Interviewer: What surface of the target does this binder cover?

Designer: A mostly helical face of a carrier domain-containing protein from Gammaproteobacteria, along with a neighbouring loop. It mixes exposed hydrophobic side chains with acidic ones. The 76-residue minibinder lays two helices across it, and its N-terminal loop reaches the edge of the site.

Interviewer: The target sequence is: MLFNEVSEILVEVLGVEPEEVTEQANLVDDLAAESIDFVDIIYSIEQKYQLKISAGDIFPAFLQEENFLNSEGKVSEEVISRLRSDYPHYSDSVINEFIDSQSADVFFKVDSLVNFVSHKQAA

The starting binder, our first parent sequence, is: SMNDPPSPGETPAEKKWKVEMTDFLAVLDRVMADFEVYLADFRAEYGGTELGKLTDLEVFKIFIVEKRPEYHRERQ

The two are predicted to dock like this:
Amino acid sequence: MLFNEVSEILVEVLGVEPEEVTEQANLVDDLAAESIDFVDIIYSIEQKYQLKISAGDIFPAFLQEENFLNSEGKVSEEVISRLRSDYPHYSDSVINEFIDSQSADVFFKVDSLVNFVSHKQAA
Amino acid sequence: SMNDPPSPGETPAEKKWKVEMTDFLAVLDRVMADFEVYLADFRAEYGGTELGKLTDLEVFKIFIVEKRPEYHRERQ
């Protein structure tokens, strides 16, 4: 199963226990991934599945260049629409968490990474 | 975006994300560029030896173990 395969990579790279790697686990907050660890994870995935991956394909790098709150202080509809269009690996649940929390930390869930690999293989 | 007027100025959360994502992408680019050089040198020096049988991923794992302390020191 793809989840189990990706979980093995995470255990190896991050040195966590297999039981810590759950679908809702946050790679940063729960599993303590640092930037260098993301390089290791991404390269391991690329080599295992023979894929080419940019980190901007996984994580919504466009938020780097745009304000995501509208004049009412809420996540703008334009941002929501773009997330759904360009980042189909994020579930409605993750997008709703972003809307509610206004924190981009929600984008680092294990389940979202697994969904990304699944979508990338289907392309 | 021209679709959000009048837009508030950049919030602290938005600024934090932009800085963190910029730094993150810069680390990824730098590490991968360094690895490309390392791999080429590794293949040139060890390609005809038993170490030449290592896969690119196996060479990467050697590289990342060697470089991890340097990136921690630079990023702290």

What kind of evidence are we discussing?

Designer: Every structure and every change in binding here is a computed prediction, not a measurement.

Interviewer: The first trial is the binder mutation F60V. Is that a stronger binder, a weaker one, or no change?

Designer: A weaker binder, by prediction. On the binder's second helix, F60 spreads its ring over target V39, D40 and Y43. Valine reaches only D40, and binder M32 also loses touch with Y43. The smaller side chain probably leaves this largely hydrophobic patch poorly covered, so F60 stays.

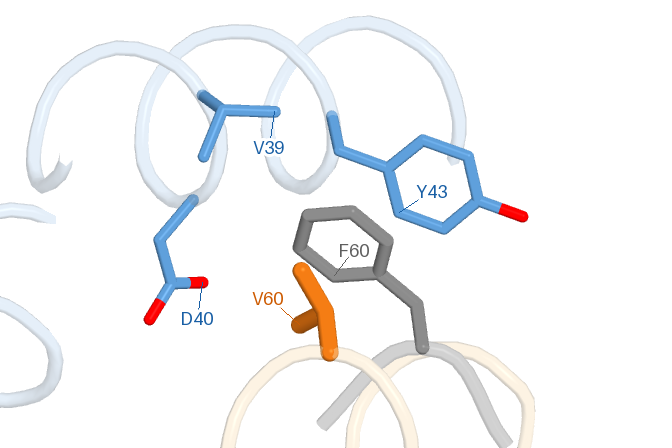
F60V beside target V39, D40 and Y43, with the old side chain in gray, the new one in orange and target residues in blue. In every panel, a dashed line is a polar contact in that particular model; the text counts only contacts that most of the models share.

Interviewer: Does S1F give better affinity than the parent sequence has?

Designer: No, predicted affinity is about equal. Position 1 is the tip of the binder's N-terminal loop, and neither serine nor phenylalanine settles against the target. The added ring has no partner there, and the mutation is not kept.

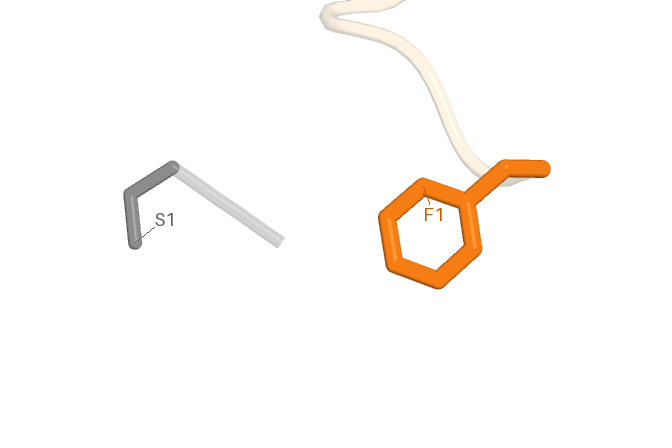
S1F, with the old binder laid onto the new pose and no target residue near enough to draw.

Interviewer: Does E10H retain, exceed or fall short of the parent's binding?

Designer: It is predicted to retain it. Binder E10, in the same loop, only grazes target N67, and histidine makes no lasting contact, so there seems little to lose. A hydrogen bond appears between binder T22 and target Q64, without evident benefit. The parent is unchanged.

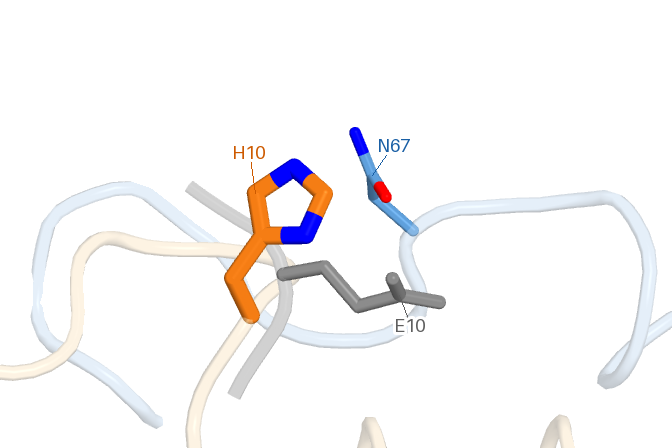
E10H, shown with target N67.

Interviewer: Where does L57T belong: stronger, weaker or unchanged?

Designer: Weaker, in the model. L57, on the binder's second helix, rests against target Y43 and Q47. Threonine, shorter and more polar, hardly reaches either, and binder M32 again parts from Y43. As with F60V, this suggests that the target tyrosine needs substantial nonpolar cover. Leucine stays.

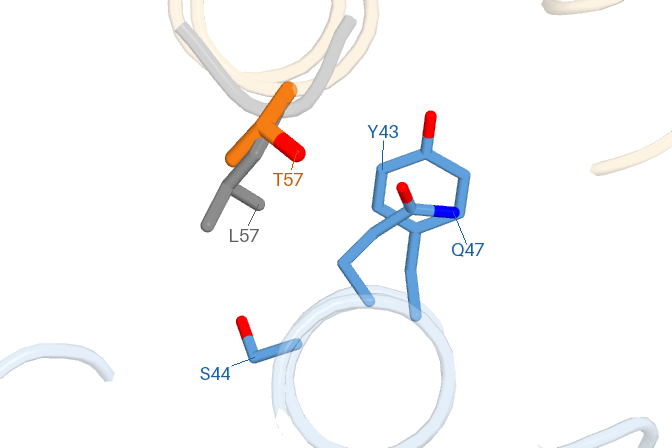
L57T, shown with target Y43, S44 and Q47.

Interviewer: Do E10L and K18S together improve affinity?

Designer: No, the computed affinity is about the same. The loop leucine now leans on target N67. On the binder's first helix, K18 touches target Q64 and E66 and hydrogen bonds to N67, whereas serine engages only Q64, bonding to its backbone. The two mutations could offset each other or both matter little. Neither is carried forward.

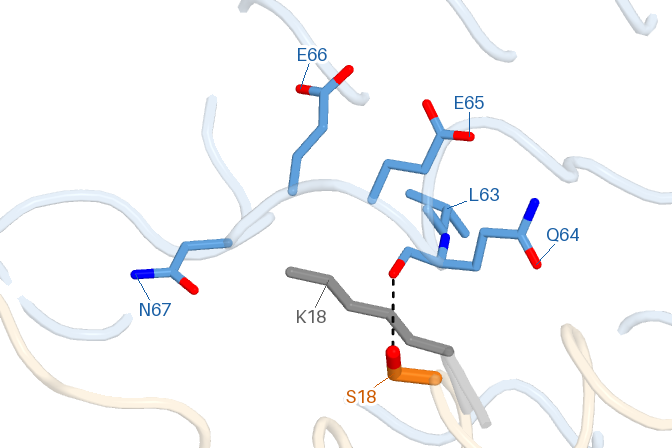
K18S, shown with target L63, Q64, E65, E66 and N67.

Interviewer: Does the pair P8S and F35Y exceed the parent sequence, match it or fall short?

Designer: It matches it in predicted binding. In the binder's loop, serine gives up the contacts that proline makes with target N70 and S71. On the first helix, tyrosine keeps the ring contact with target Y43 and adds a hydrogen bond to it. A loss may balance a gain, but this trial cannot separate them, and both are left behind.

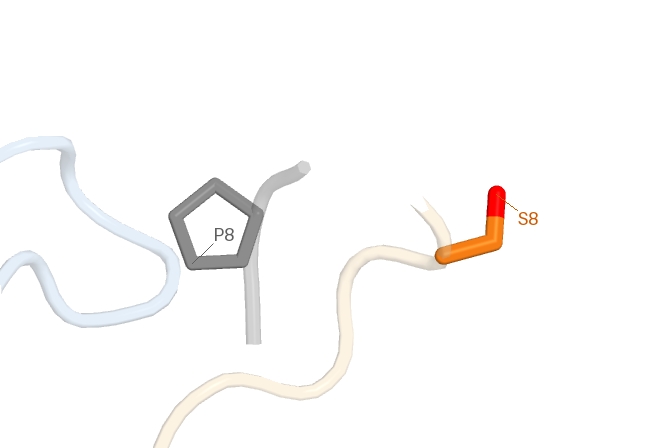
P8S, with the old binder overlaid on the new pose and no target residue within drawing range.

Interviewer: Is S1T stronger, weaker or no different?

Designer: No different, as modelled. Threonine, like serine and phenylalanine, finds no stable partner from the binder's first position. That end of the chain appears to lie outside the interface, and serine remains.

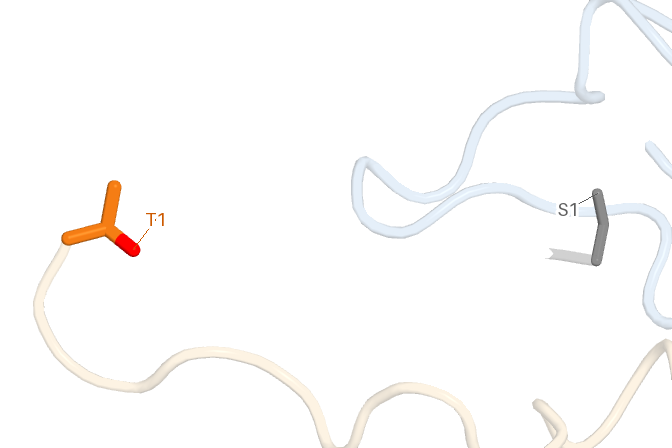
S1T, with the old binder superimposed on the new pose and no target residue close enough to show.

Interviewer: Does K18R give better affinity than the parent?

Designer: Yes, better predicted affinity, and this becomes the parent sequence. Arginine keeps the positive charge and the contact with target Q64, but drops lysine's contacts with E66 and N67. Next door, binder W17 gains contact with target P60 and F107. The benefit may come from a better seated tryptophan, since arginine's own contacts do not explain it.

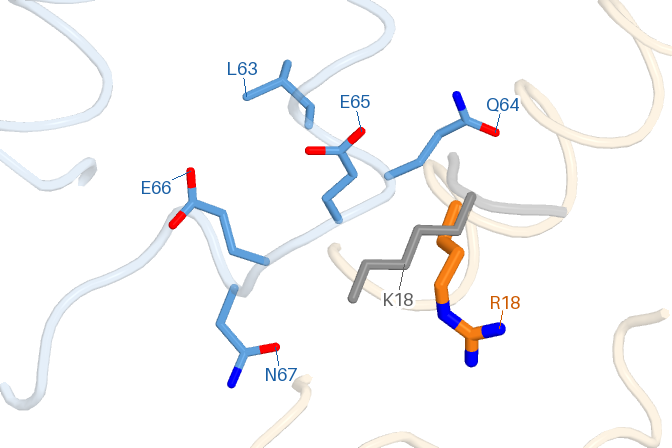
K18R, shown with the target stretch from L63 to N67.

Interviewer: Does K61I retain the binding of that new parent, exceed it or fall short?

Designer: It falls far short in the prediction. K61, on the binder's second helix, forms a salt bridge with target D40 and a hydrogen bond to S44. Isoleucine can make neither and has no lasting contact at all. This acidic, polar spot seems to depend on a long, positively charged partner, so lysine is kept.

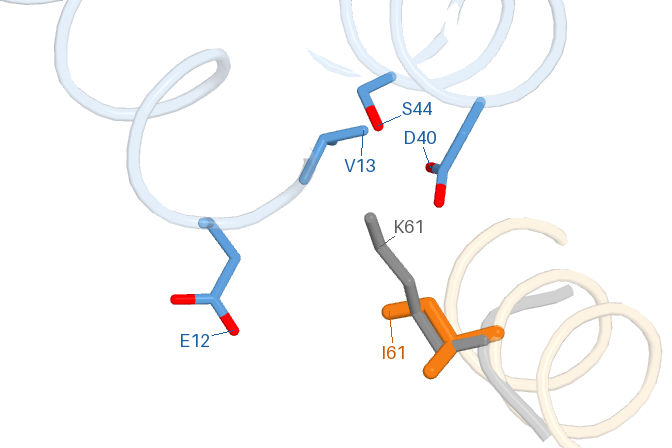
K61I, shown with target E12, V13, D40 and S44.

Interviewer: How would you sort I64L: stronger, weaker or no change?

Designer: No change is predicted. Binder I64, on the second helix, sits against target I36. Leucine preserves that contact and also reaches target D40. The two side chains are alike in size and hydrophobicity, and either shape apparently serves. The parent keeps isoleucine.

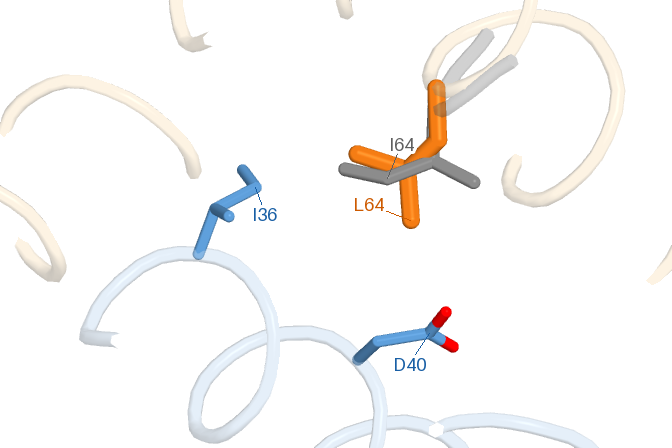
I64L, shown with target I36 and D40.

Interviewer: Is affinity any better with F60D?

Designer: No, it is expected to be poorer. Aspartate still touches target Y43, but it removes the broad ring and puts a negative charge close to target D40. Binder M32 loses target Y43, and binder L57 loses Q47. Repulsion plausibly contributes, though the result with uncharged valine suggests that losing the ring is costly in itself. F60 stays.

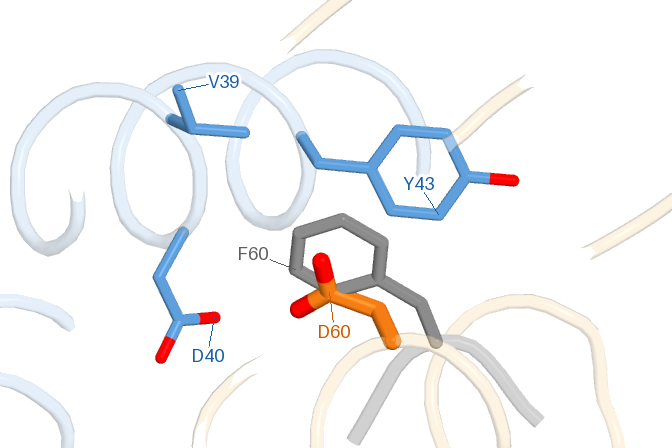
F60D, shown with target V39, D40 and Y43.

Interviewer: Take S7R with L28H. Does that variant retain, exceed or fall short of the parent's binding?

Designer: It exceeds it, by prediction, and both mutations enter the parent sequence. Binder S7 has no stable partner, while arginine reaches from the loop to hydrogen bond with the backbone of target Q64. On the first helix, L28 touches target S35 and V39, and histidine touches V39 and A55. Binder W17 also gains target F59 and a bond to the P60 backbone, and binder D23 bonds to target S35. Neither mutation can take the credit alone.

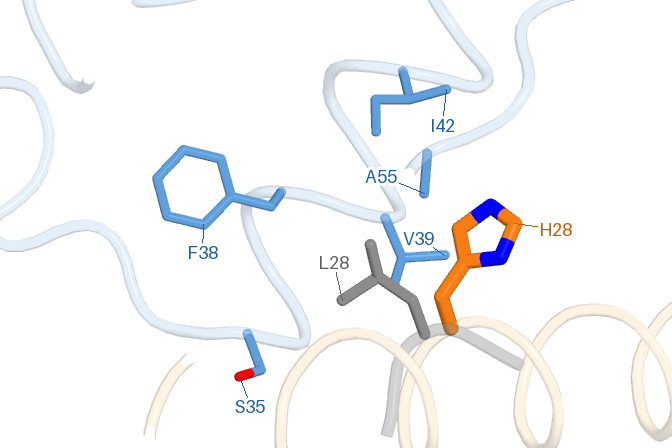
L28H, shown with target S35, F38, V39, I42 and A55.

Interviewer: Does E20T make a stronger binder, a weaker one, or neither?

Designer: Neither, according to the model. E20, on the binder's first helix, lies near the like charge of target D105. Threonine removes that pairing and touches target F108. This looks helpful chemically, so the contacts do not explain the flat result, and the mutation is not adopted.

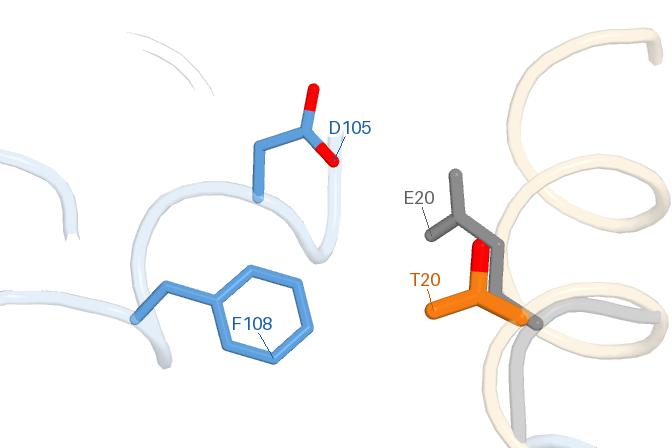
E20T, shown with target D105 and F108.

Interviewer: Does F24Y raise affinity over the parent sequence?

Designer: No, modelled affinity is about equal. From the binder's first helix, F24 nestles among target S35, F38, I42, A55 and F59. Tyrosine gives up S35 and F59 but hydrogen bonds to the backbone of A55. The polar gain may just repay the lost packing, and the parent stands.

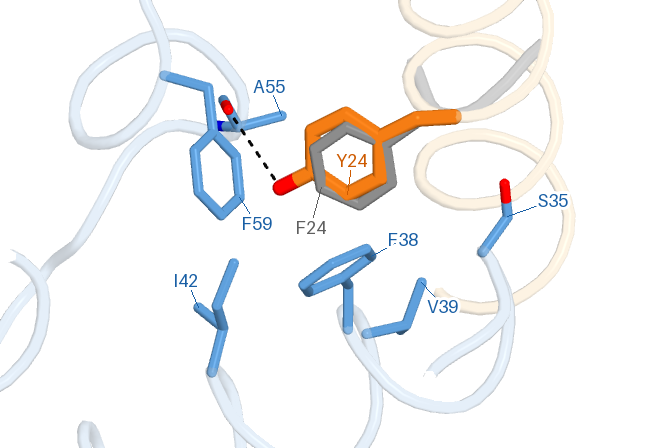
F24Y, shown with target S35, F38, V39, I42, A55 and F59.

Interviewer: With T22Q, is the parent's binding retained, exceeded or reduced?

Designer: Retained, in the prediction. T22, on the binder's first helix, hydrogen bonds to target Q64, while the longer glutamine only brushes it. That bond seems dispensable, although a salt bridge gained between binder R68 and target D40 may compensate. Threonine stays.

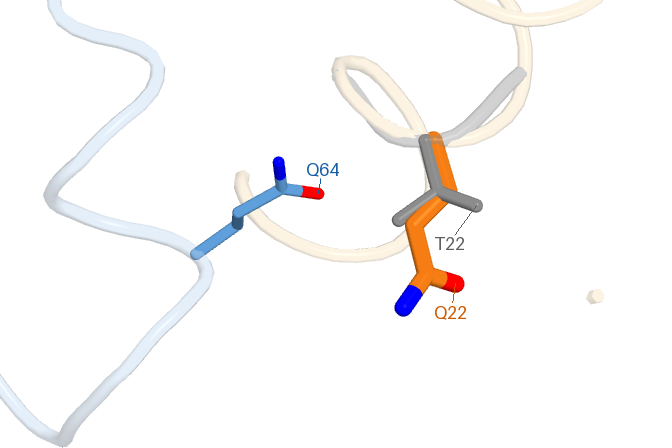
T22Q, shown with target Q64.

Interviewer: Which bin takes E10R with D56F: stronger, weaker or unchanged?

Designer: Weaker, as computed, so neither is kept. Before and after, binder position 10 only skims the target loop around N67, and position 56, on the second helix, only skims target Y43 and Q47. Elsewhere, binder R7 and P8 lose their hydrogen bonds to target Q64 and N67, and binder E14 loses its packing against L69. A disturbed binder loop could be the cause, but the trial isolates neither mutation.

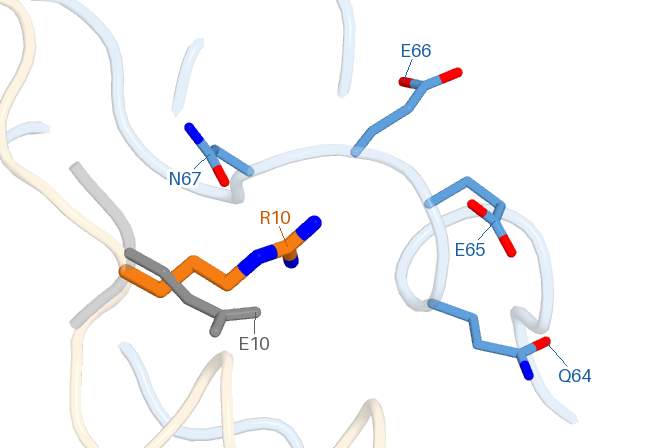
E10R, shown with target Q64, E65, E66 and N67.

Interviewer: Does H28M bring better affinity?

Designer: No, poorer predicted affinity. Methionine keeps histidine's contacts with target V39 and A55 and even adds F38. However, binder W17 loses target F59 and F107 and its bond to the P60 backbone. Those F59 and P60 interactions arrive in the trial that introduces histidine, so position 28 may influence how the first helix sits. H28 remains.

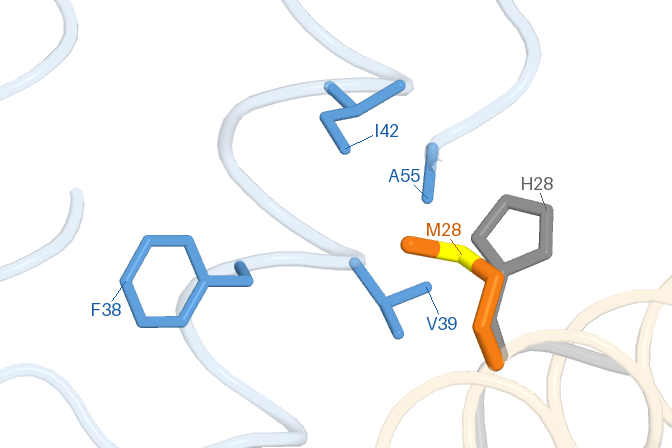
H28M, shown with target F38, V39, I42 and A55.

Interviewer: Does F24I match the parent's binding, exceed it or fall short?

Designer: It is predicted to exceed it, and it joins the parent sequence. Isoleucine keeps target S35 and F38, gives up I42, A55 and F59, and gains F108, while its backbone hydrogen bonds to S35. On the binder's second helix, F60 gains target V39, R68 bridges to target D40, and Y71 meets target E34. A compact branched side chain may let both helices settle better than either aromatic ring does.

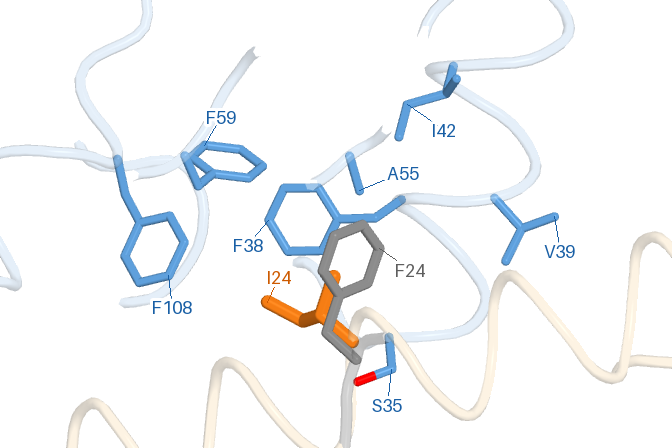
F24I, shown with target S35, F38, V39, I42, A55, F59 and F108.

Interviewer: Is M32R a stronger binder, a weaker one, or no change?

Designer: No change in predicted binding. M32, on the binder's first helix, lies against target V39 and Y43. Arginine keeps both, probably through its long carbon stem, and adds a salt bridge to target E46. The cost of drawing those charges out of water may cancel the gain. Methionine stays.

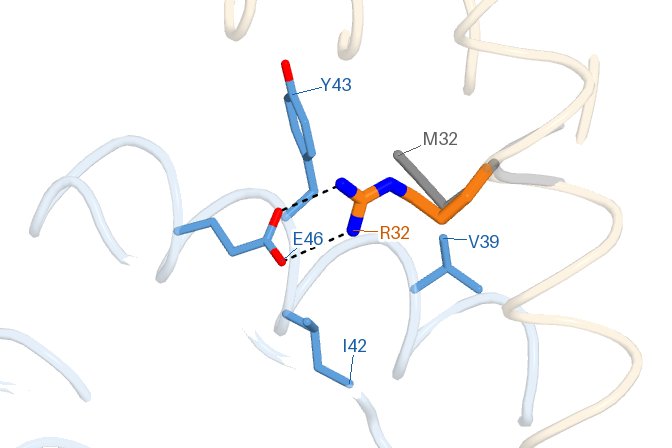
M32R, shown with target V39, I42, Y43 and E46.

Interviewer: Which design ranks best overall?

Designer: The one carrying S7R, K18R, F24I and L28H. Its predicted binding is far better than that of the starting binder, and its interface is modelled with confidence.

Its sequence is: SMNDPPRPGETPAEKKWRVEMTDILAVHDRVMADFEVYLADFRAEYGGTELGKLTDLEVFKIFIVEKRPEYHRERQ

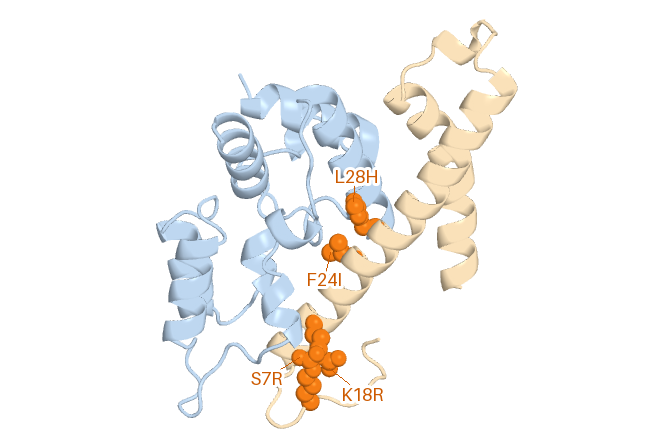
The whole final complex, with the target in pale blue, the binder in pale orange and the side chains that differ from the start as orange spheres.

Interviewer: So what does this target want from a binder?

Designer: The predictions favor generous hydrophobic cover around target V39 and Y43, supplied by binder F60 and L57 with M32 and F35 alongside. Beside that patch they favor positive charge, above all binder K61, which pairs with target D40 and E12 in the final model. Binder R68 also meets target D37 and D40, and either isoleucine or leucine at binder position 64 covers target I36.

On the binder's first helix, they favor isoleucine over an aromatic ring at 24, histidine over methionine at 28, and arginine over lysine at 18. Arginine at 7, reaching the backbone of target Q64, is favored in combination with H28. Binder W17 lies among target F59, P60, L63, F107 and F108, and binder E14 bonds to the backbone of target F68 and L69. Both look like anchors, though no trial changes them.

The predictions argue against shrinking binder positions 57 or 60, placing an acid next to target D40, swapping the charge at binder position 61 for a hydrophobic group, or combining E10R with D56F. They show little response to changes at the binder's N-terminal tip, and an added hydrogen bond or salt bridge does not by itself ensure better predicted binding.